The target is a TetR family transcriptional regulator from an Acidimicrobiaceae bacterium, possibly one domain of it: MSDPRTDLAADEAPRAADGRVAGRRGQATRQRLLAATRTAIADSPYRDLTVVDISRRADTSPATFYQYFPDVEAAVLALIDELTDAGGRQLRALVTDAAWESGDAAAGLSQGFLAFFAEHGELLRVADLAALEGDDRFRQLRTRLFNGVFLALKDLAHEARAVGAIDASTSPGGIASVLTTMLTQVSSHRRGFESWGVSADELAATMAAVIDATVRGDGRASL

The starting design is a 63-residue minibinder: MNSDLSKDLEKLQRLFDILFTLFDLEEMTDDEEDKKELRKLIEKTMKEIFETMERIVERNEKN

Computed backbone of the complex, before any changes:
């Protein structure tokens, strides 16, 4: 079972911006730059991020930054790429849980999205803004992150329509799109909702109820 | 009944589209007073989103 290929990590080491393969010190420096970028995103608007500030946070120089990343966007893209791999699995697990079959899954999905955005929210918001500005690299990563949830909701809406629980004229893809947008946007902007008295628990419960109403219907449609 | 749910989902979709547009405009705007006005519109739109979600829930619970 063990993979003897762990030694090959050096052959797959991240390349510096000038194309040189980074050694062990170079990998550590690259990770310090990524950690500094993550911290800067938490402290400042994305548009205000600079190579100078990120380099200072990493205890290095702008010249060193440019050895690993051509610009701030590349460093942010690397962070989101890392998140997409682990985060995508985390979010997909919320929709493939046996709980969907028991009827509790909408609550778990809503709570899971709120928790996911509480942990990664600043980075995810940056990805959303960059995608809105037309950067296709950010849009593709964001799509990969949420696609499993979208497809699961679409399948549920298809089933509900097939049994008459929701209107035959309703688009399951449209429902899945609205619900996935609700999950991401409400979770991303939770603090705005909380500012006029809606608790995180209330947001989760309300989103879960909307999901059930749109992908399960009443289950006893008048057929 | 399904017509009412479809109307609320369409409204919710439009509100999310408005929200995306307002965020894009806020990002493109440099004047701080204009940014403040856009932020007020964003907050109002978020409130209407939640109210629409609540209406969907309340209707479903009464049915």
């Amino acid at each position: 079972m063990s993979d003897p290929r762990t030694d090959l990590a050096a052959d797959e080491a991240p390349r510096a911006a000038d194309g040189r393969v980074a050694g062990r010190r170079g990998q550590a420096t690259r990770q310090r730059l990524l950690a500094a970028t993550r911290t800067a995103i938490a402290d400042s608007p994305y548009r205000d991020l600079t190579v100078v500030d990120i380099s200072r946070r990493a205890d290095t120089s702008p010249a060193t930054f440019y050895q690993y990343f051509p610009d701030v966007e590349a460093a942010v893209l690397a962070l989101i790429d890392e998140l997409t791999d682990a985060g995508g699995r985390q979010l997909r697990a919320l929709v493939t849980d046996a709980a969907w079959e028991s009827g509790d899954a909408a609550a778990g999905l809503s709570q899971g999205f709120l928790a996911f955005f509480a942990e990664h929210g600043e980075l995810l918001r940056v990805a959303d803004l960059a995608a809105l500005e037309g950067d296709d690299r950010f849009r593709q990563l964001r799509t990969r992150l949420f696609n499993g949830v979208f497809l699961a909701l679409k399948d549920l809406a298809h089933e509900a329509r097939a049994v008459g629980a929701i209107d035959a004229s309703t688009s399951p893809g449209g429902i899945a799109s609205v619900l996935t947008t609700m999950l991401t946007q409400v979770s991303s902007h939770r603090r705005g909702f909380e500012s006029w008295g809606v608790s995180a628990d209330e947001l989760a419960a309300t989103m879960a109820a909307v999901i059930d109403a749109t992908v399960r219907g009443d289950g006893r449609a008048s057929l | 009944m399904n017509s009412d749910l479809s109307k609320d989902l369409e409204k919710l979709q439009r509100l999310f589209d408005i929200l995306f547009t307002l965020f894009d405009l806020e990002e493109m705007t440099d004047d701080e007073e204009d940014k403040k006005e856009l932020r007020k519109l964003i907050e109002k739109t978020m409130k209407e989103i939640f109210e629409t979600m609540e209406r969907i829930v309340e209707r479903n619970e009464k049915n």

The site is a largely helical, nonpolar surface of the target. The binder's first helix lays L9 against target T214, L12 and Q13 against V178, F16 against T181, M182 and Q185, F20 against Q185, and F23 against H189. On its second helix, M46, K47 and F50 cover the region around target F193 and W196, while M53, I56, V57 and N60 follow the helix bearing T206, V210 and A213. All structures and outcomes described here are computed, and none has been measured. Each candidate is built on the best design so far, the incumbent, and compared with it.

The first candidate, N60->A, is predicted to be neutral, so the starting design remains the incumbent. Alanine meets target A213 just as asparagine does, suggesting that the amide is dispensable. Elsewhere, binder D24 gains contact with target L132.

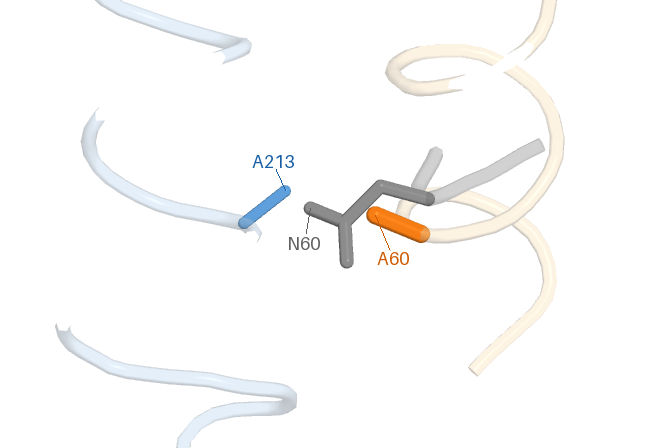
N60->A beside target A213, with the old side chain in gray, the new in orange and the target in blue. The close-ups each come from a single predicted structure, whose polar contacts are dashed; only those that persist from model to model count as bonds in the text.

A candidate combining F16->L, K47->Y and I49->E is predicted to bind worse. The edits shrink the ring lying on target T181, M182 and Q185, replace the lysine on W196, and put a charge at the edge of F193. The complex cannot be modelled reliably, and no single edit can be blamed.

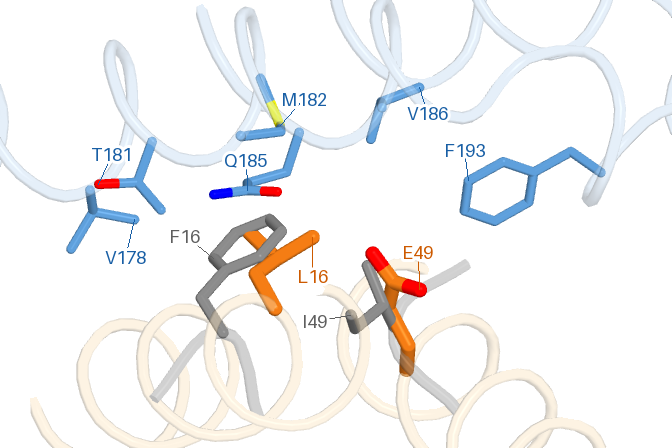
F16->L and I49->E, with target V178, T181, M182, Q185, V186 and F193.

E54->Y leaves predicted binding about the same and is not kept. The glutamate has no stable partner on the target, and the tyrosine only grazes T206, probably burying too little surface to matter. Binder D24 again meets target L132.

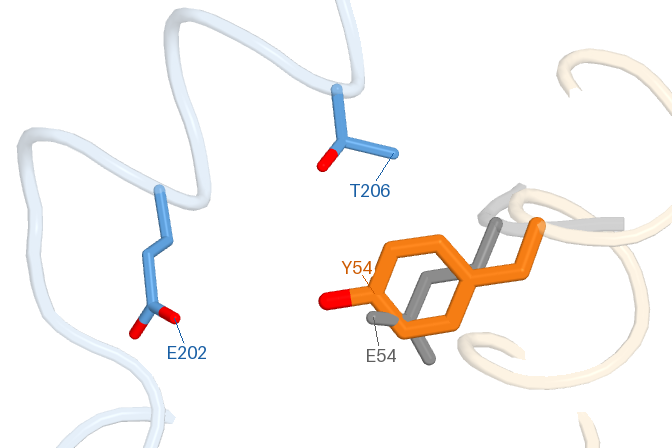
E54->Y near target E202 and T206.

For E61->R the prediction is also neutral, and the incumbent stays. Neither side chain holds a contact with the target in this pose, although binder D24 and M28 both reach target L132.

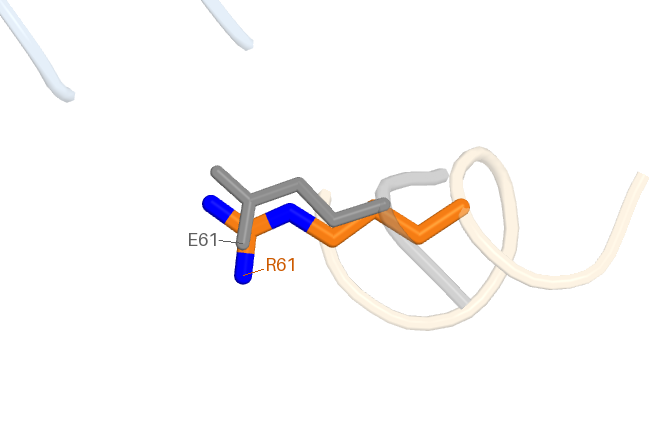
E61->R, with no target residue close enough to be drawn.

Together, S6->A and L9->F are predicted to destabilize the complex. In the incumbent, S6 brushes target T170 and L9 rests on T214, whereas the candidate has no dependable placement. A rigid ring may fit poorly in the leucine's space, but the two edits are not separated.

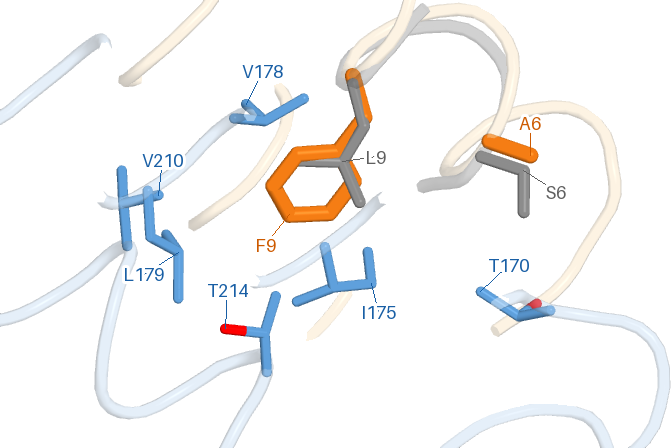
L9->F and S6->A, with target T170, I175, V178, L179, V210 and T214.

The combination of F16->V, K47->R and V57->S is predicted to be deleterious. Its binding mode is uncertain. Arginine preserves the charge beside target W196, but the other edits remove nonpolar surface facing T181 and M182 on one side and A209 and V210 on the other, a plausible source of the loss.

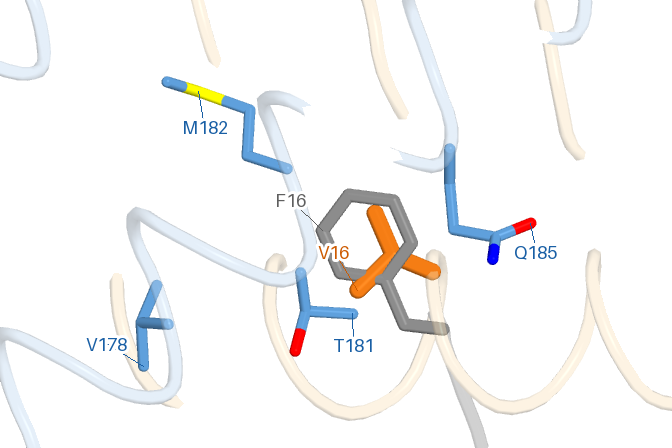
F16->V, with target V178, T181, M182 and Q185.

Pairing K47->T with M53->F makes no appreciable difference to predicted binding, and neither edit is retained. Threonine gives up the lysine's contact with target W196. Phenylalanine keeps the methionine's contacts with M182, T206 and V210 but not M207, and binder F16 leaves Q185. Position 53 seems to accept another large nonpolar residue, unless the two edits offset each other.

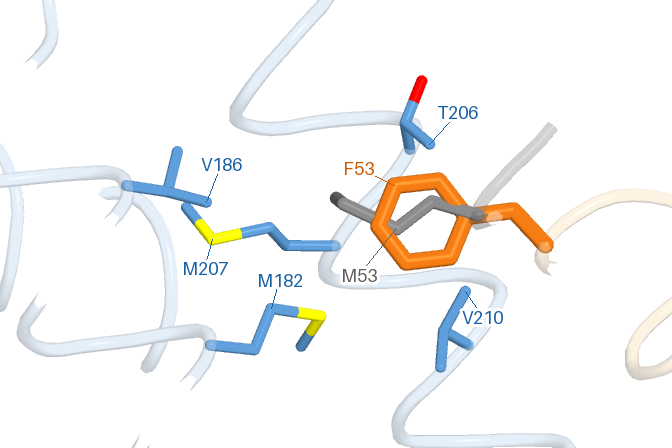
M53->F among target M182, V186, T206, M207 and V210.

With L9->S, L12->A and F50->L, the binder is predicted to bind far worse. No reliable pose emerges. All three edits shrink hydrophobic interface residues: L9 on target T214, L12 on V178, and F50 among F193, W196, V198, L203 and T206. Lost packing is the likely cost, though its division among them is unknown.

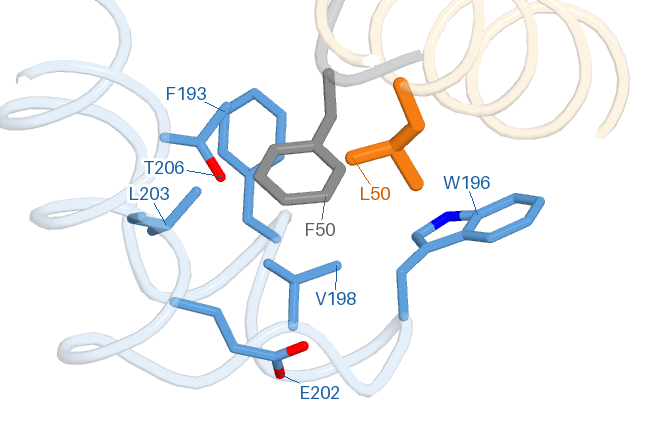
F50->L, with target F193, W196, V198, E202, L203 and T206.

A candidate carrying L5->E, F16->Y and E27->W is predicted to destabilize the complex severely. Its position on the target is unresolved. In the incumbent, L5 skims target A213 and T214, F16 covers T181, M182 and Q185, and E27 has no steady partner. Burying a new carboxylate or hydroxyl could be costly, but any of the three edits may contribute.

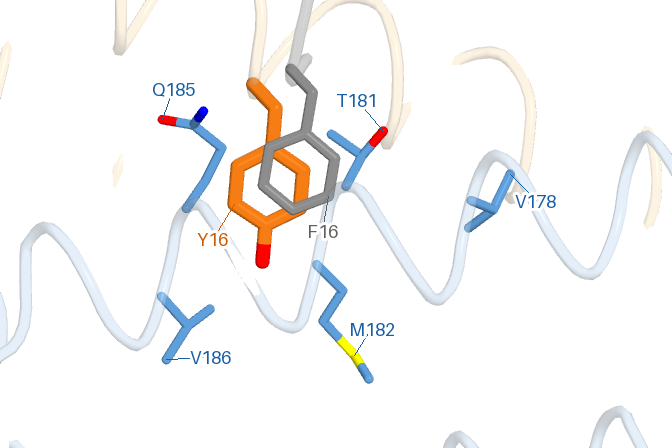
F16->Y, with target V178, T181, M182, Q185 and V186.

On its own, L12->H is predicted to be strongly deleterious. Leucine lies against target V178, and with histidine the binder has no credible docked position. A valine side chain offers no hydrogen bond to a polar imidazole, which probably explains the preference for leucine.

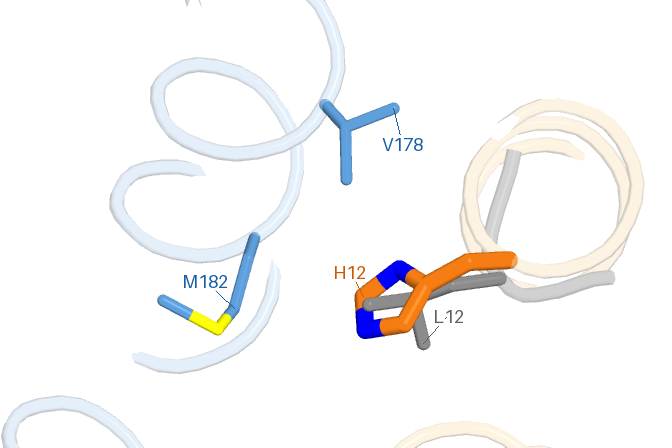
L12->H beside target V178 and M182.

The single edit L9->E is likewise predicted to bind much worse. The leucine on target T214 gives way to an acid, and the pose becomes uncertain. The likely reason is that a carboxylate must shed water to enter this mostly nonpolar patch, with little compensation.

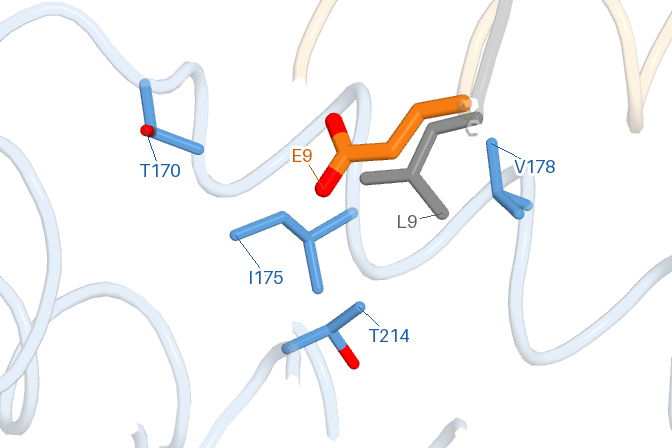
L9->E among target T170, I175, V178 and T214.

F23->I with M53->E is predicted to weaken binding. The pair removes the ring on target H189 and puts a charge among M182, T206, M207 and V210, leaving no trustworthy model of the complex. Burial of that charge would fit the earlier tolerance of phenylalanine at 53, although the edit at 23 may also matter.

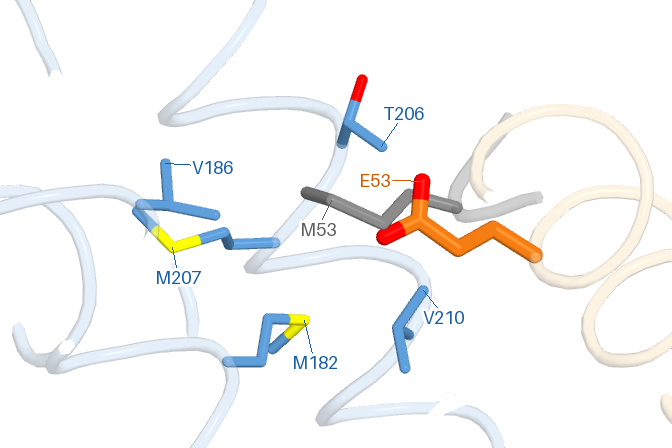
M53->E among target M182, V186, T206, M207 and V210.

L41->K together with N60->A is predicted to be beneficial, and this candidate becomes the incumbent. Position 41 has no steady target contact before or after, and A60 stays on target A213. The binder shifts, bringing its L9 to target I175, F20 to F193 and E61 to G219, while L12 leaves V178 and F16 leaves Q185. Since N60->A alone is neutral, the gain seems to need L41->K, alone or in combination. Lysine may suit a position away from the interface, but its contacts do not explain the result.

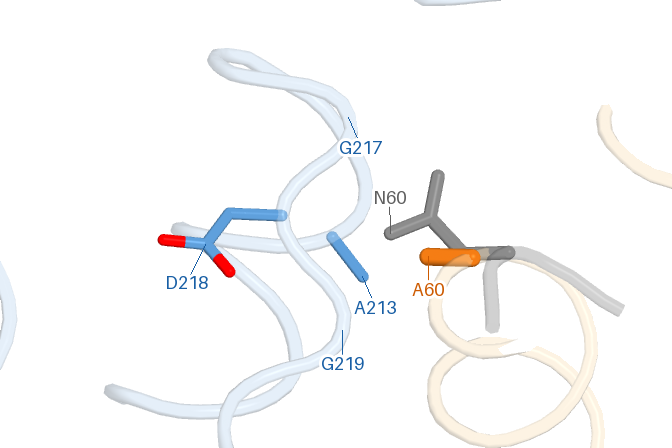
N60->A near target A213, G217, D218 and G219, with the old binder laid onto the new pose.

Tried on this new incumbent, E61->R is predicted to stabilize the complex and is carried forward. The glutamate lies against target G219, whereas the arginine only grazes it. The binder resettles: L12 regains target V178 and F16 meets T181 and Q185, while L9 loses I175, L19 loses F193 and F20 loses Q185. The same edit is neutral in the starting design, so its value may depend on position 61 now lying near the target's loop, where the acidic D218 could favor a positive charge.

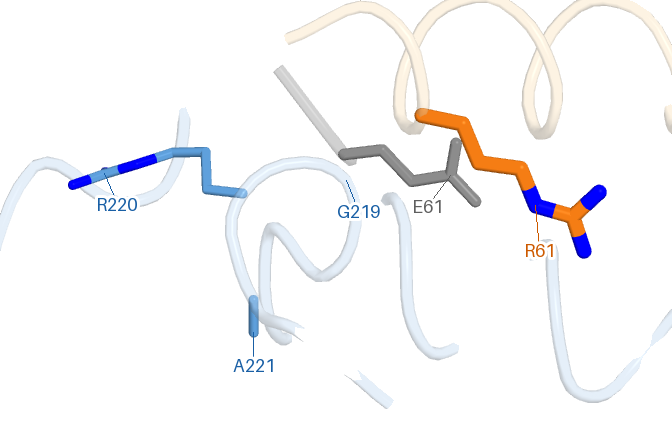
E61->R beside target G219, R220 and A221.

The pair F16->L and F23->M is predicted to bind far worse. L16 keeps target T181, M182 and Q185 but loses V186, and M23 still meets H189. Binder F20 gains Q185 and E43 gains W196, but L12 parts from V178, E27 from L129 and M46 from H189. The aromatic rings may fill these spaces better than their replacements, though their separate roles are unresolved.

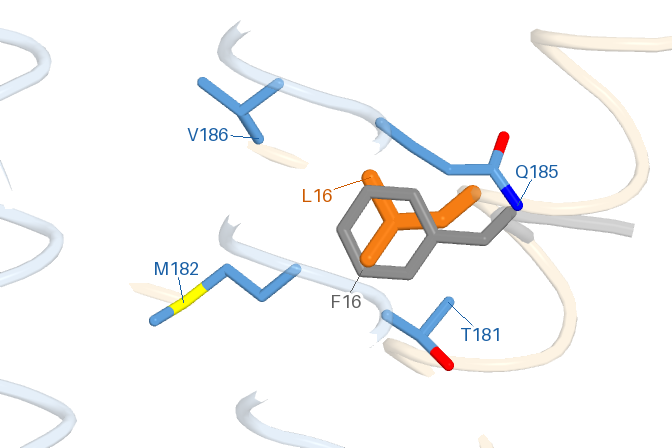
F16->L, with target T181, M182, Q185 and V186.

Combining E43->K, I49->T and T52->V is predicted to be strongly beneficial, and all three edits pass into the incumbent. K43 lies against target W196, which the glutamate only brushes. T49 gives up the isoleucine's contact with F193, and position 52 remains off the interface. In the adjusted pose, binder L19 reaches F193 and F20 reaches Q185 and V186, while F16 loses those two and E27 loses L129. Lysine's long chain and positive charge suit a tryptophan ring, but its contribution is not isolated.

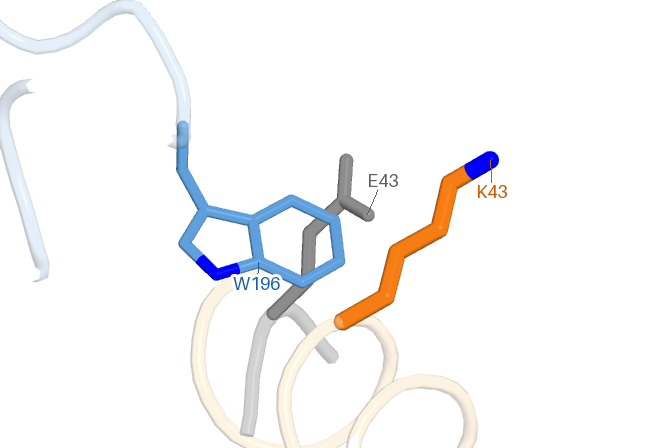
E43->K beside target W196.

F20->Y with K43->E is predicted to destabilize the complex greatly and is discarded. Y20 retains target Q185 but loses V186, H189 and F193, and E43 again only skims W196. Binder L19 and F23 also leave F193, and F23 leaves G192. New contacts from F16 to Q185 and V186, and from M46 to G192, evidently do not compensate. The added hydroxyl, the reversed charge or both may loosen the aromatic cluster.

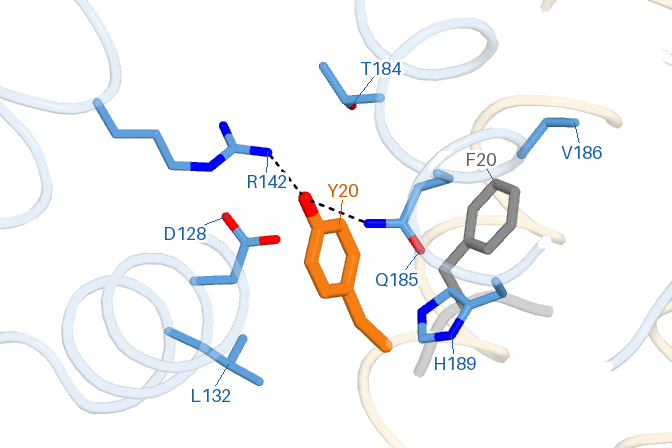
F20->Y, with target D128, L132, R142, T184, Q185, V186 and H189.

The best design overall carries L41->K, E43->K, I49->T, T52->V, N60->A and E61->R: MNSDLSKDLEKLQRLFDILFTLFDLEEMTDDEEDKKELRKKIKKTMKETFEVMERIVERARKN

It is predicted to bind far better than the starting design, and its interface is modelled with confidence.

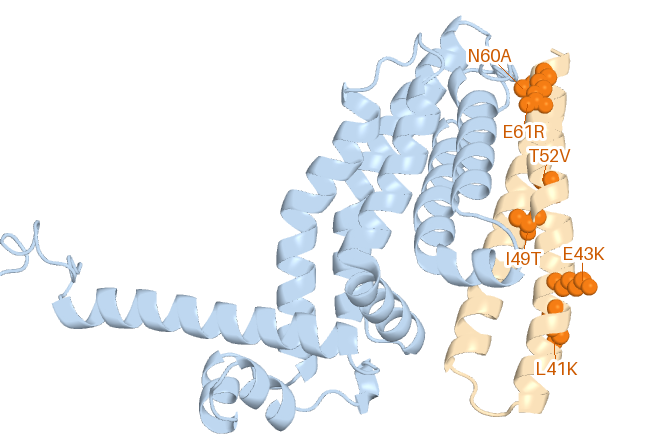
The whole final complex, with the target in pale blue, the binder in pale orange and side chains that differ from the start as orange spheres.

The predictions favor a binder that covers this site with a continuous hydrophobic face. The clearest evidence is for leucines at 9 and 12, both on target V178 in the final model, where glutamate and histidine, respectively, are strongly disfavored. Phenylalanines at 16, 20, 23 and 50 cover the surface from target T181 and M182 through H189, F193 and W196 to V198 and T206. Every candidate replacing one is predicted to bind worse, though always with other edits present. Position 53 appears to want a large nonpolar side chain against T206 and V210, followed by V57 on A209 and V210, and alanine suffices at 60.

At the margins, the predictions favor lysine at 43, which joins binder R39, I42 and M46 on target W196, and arginine at 61, modelled with a hydrogen bond to the backbone of G219. Binder D24 and E27 form salt bridges with target R125 in the final model, though neither is tested alone. The changes to avoid are charged or polar groups within the hydrophobic face and smaller replacements for its leucines and aromatic rings.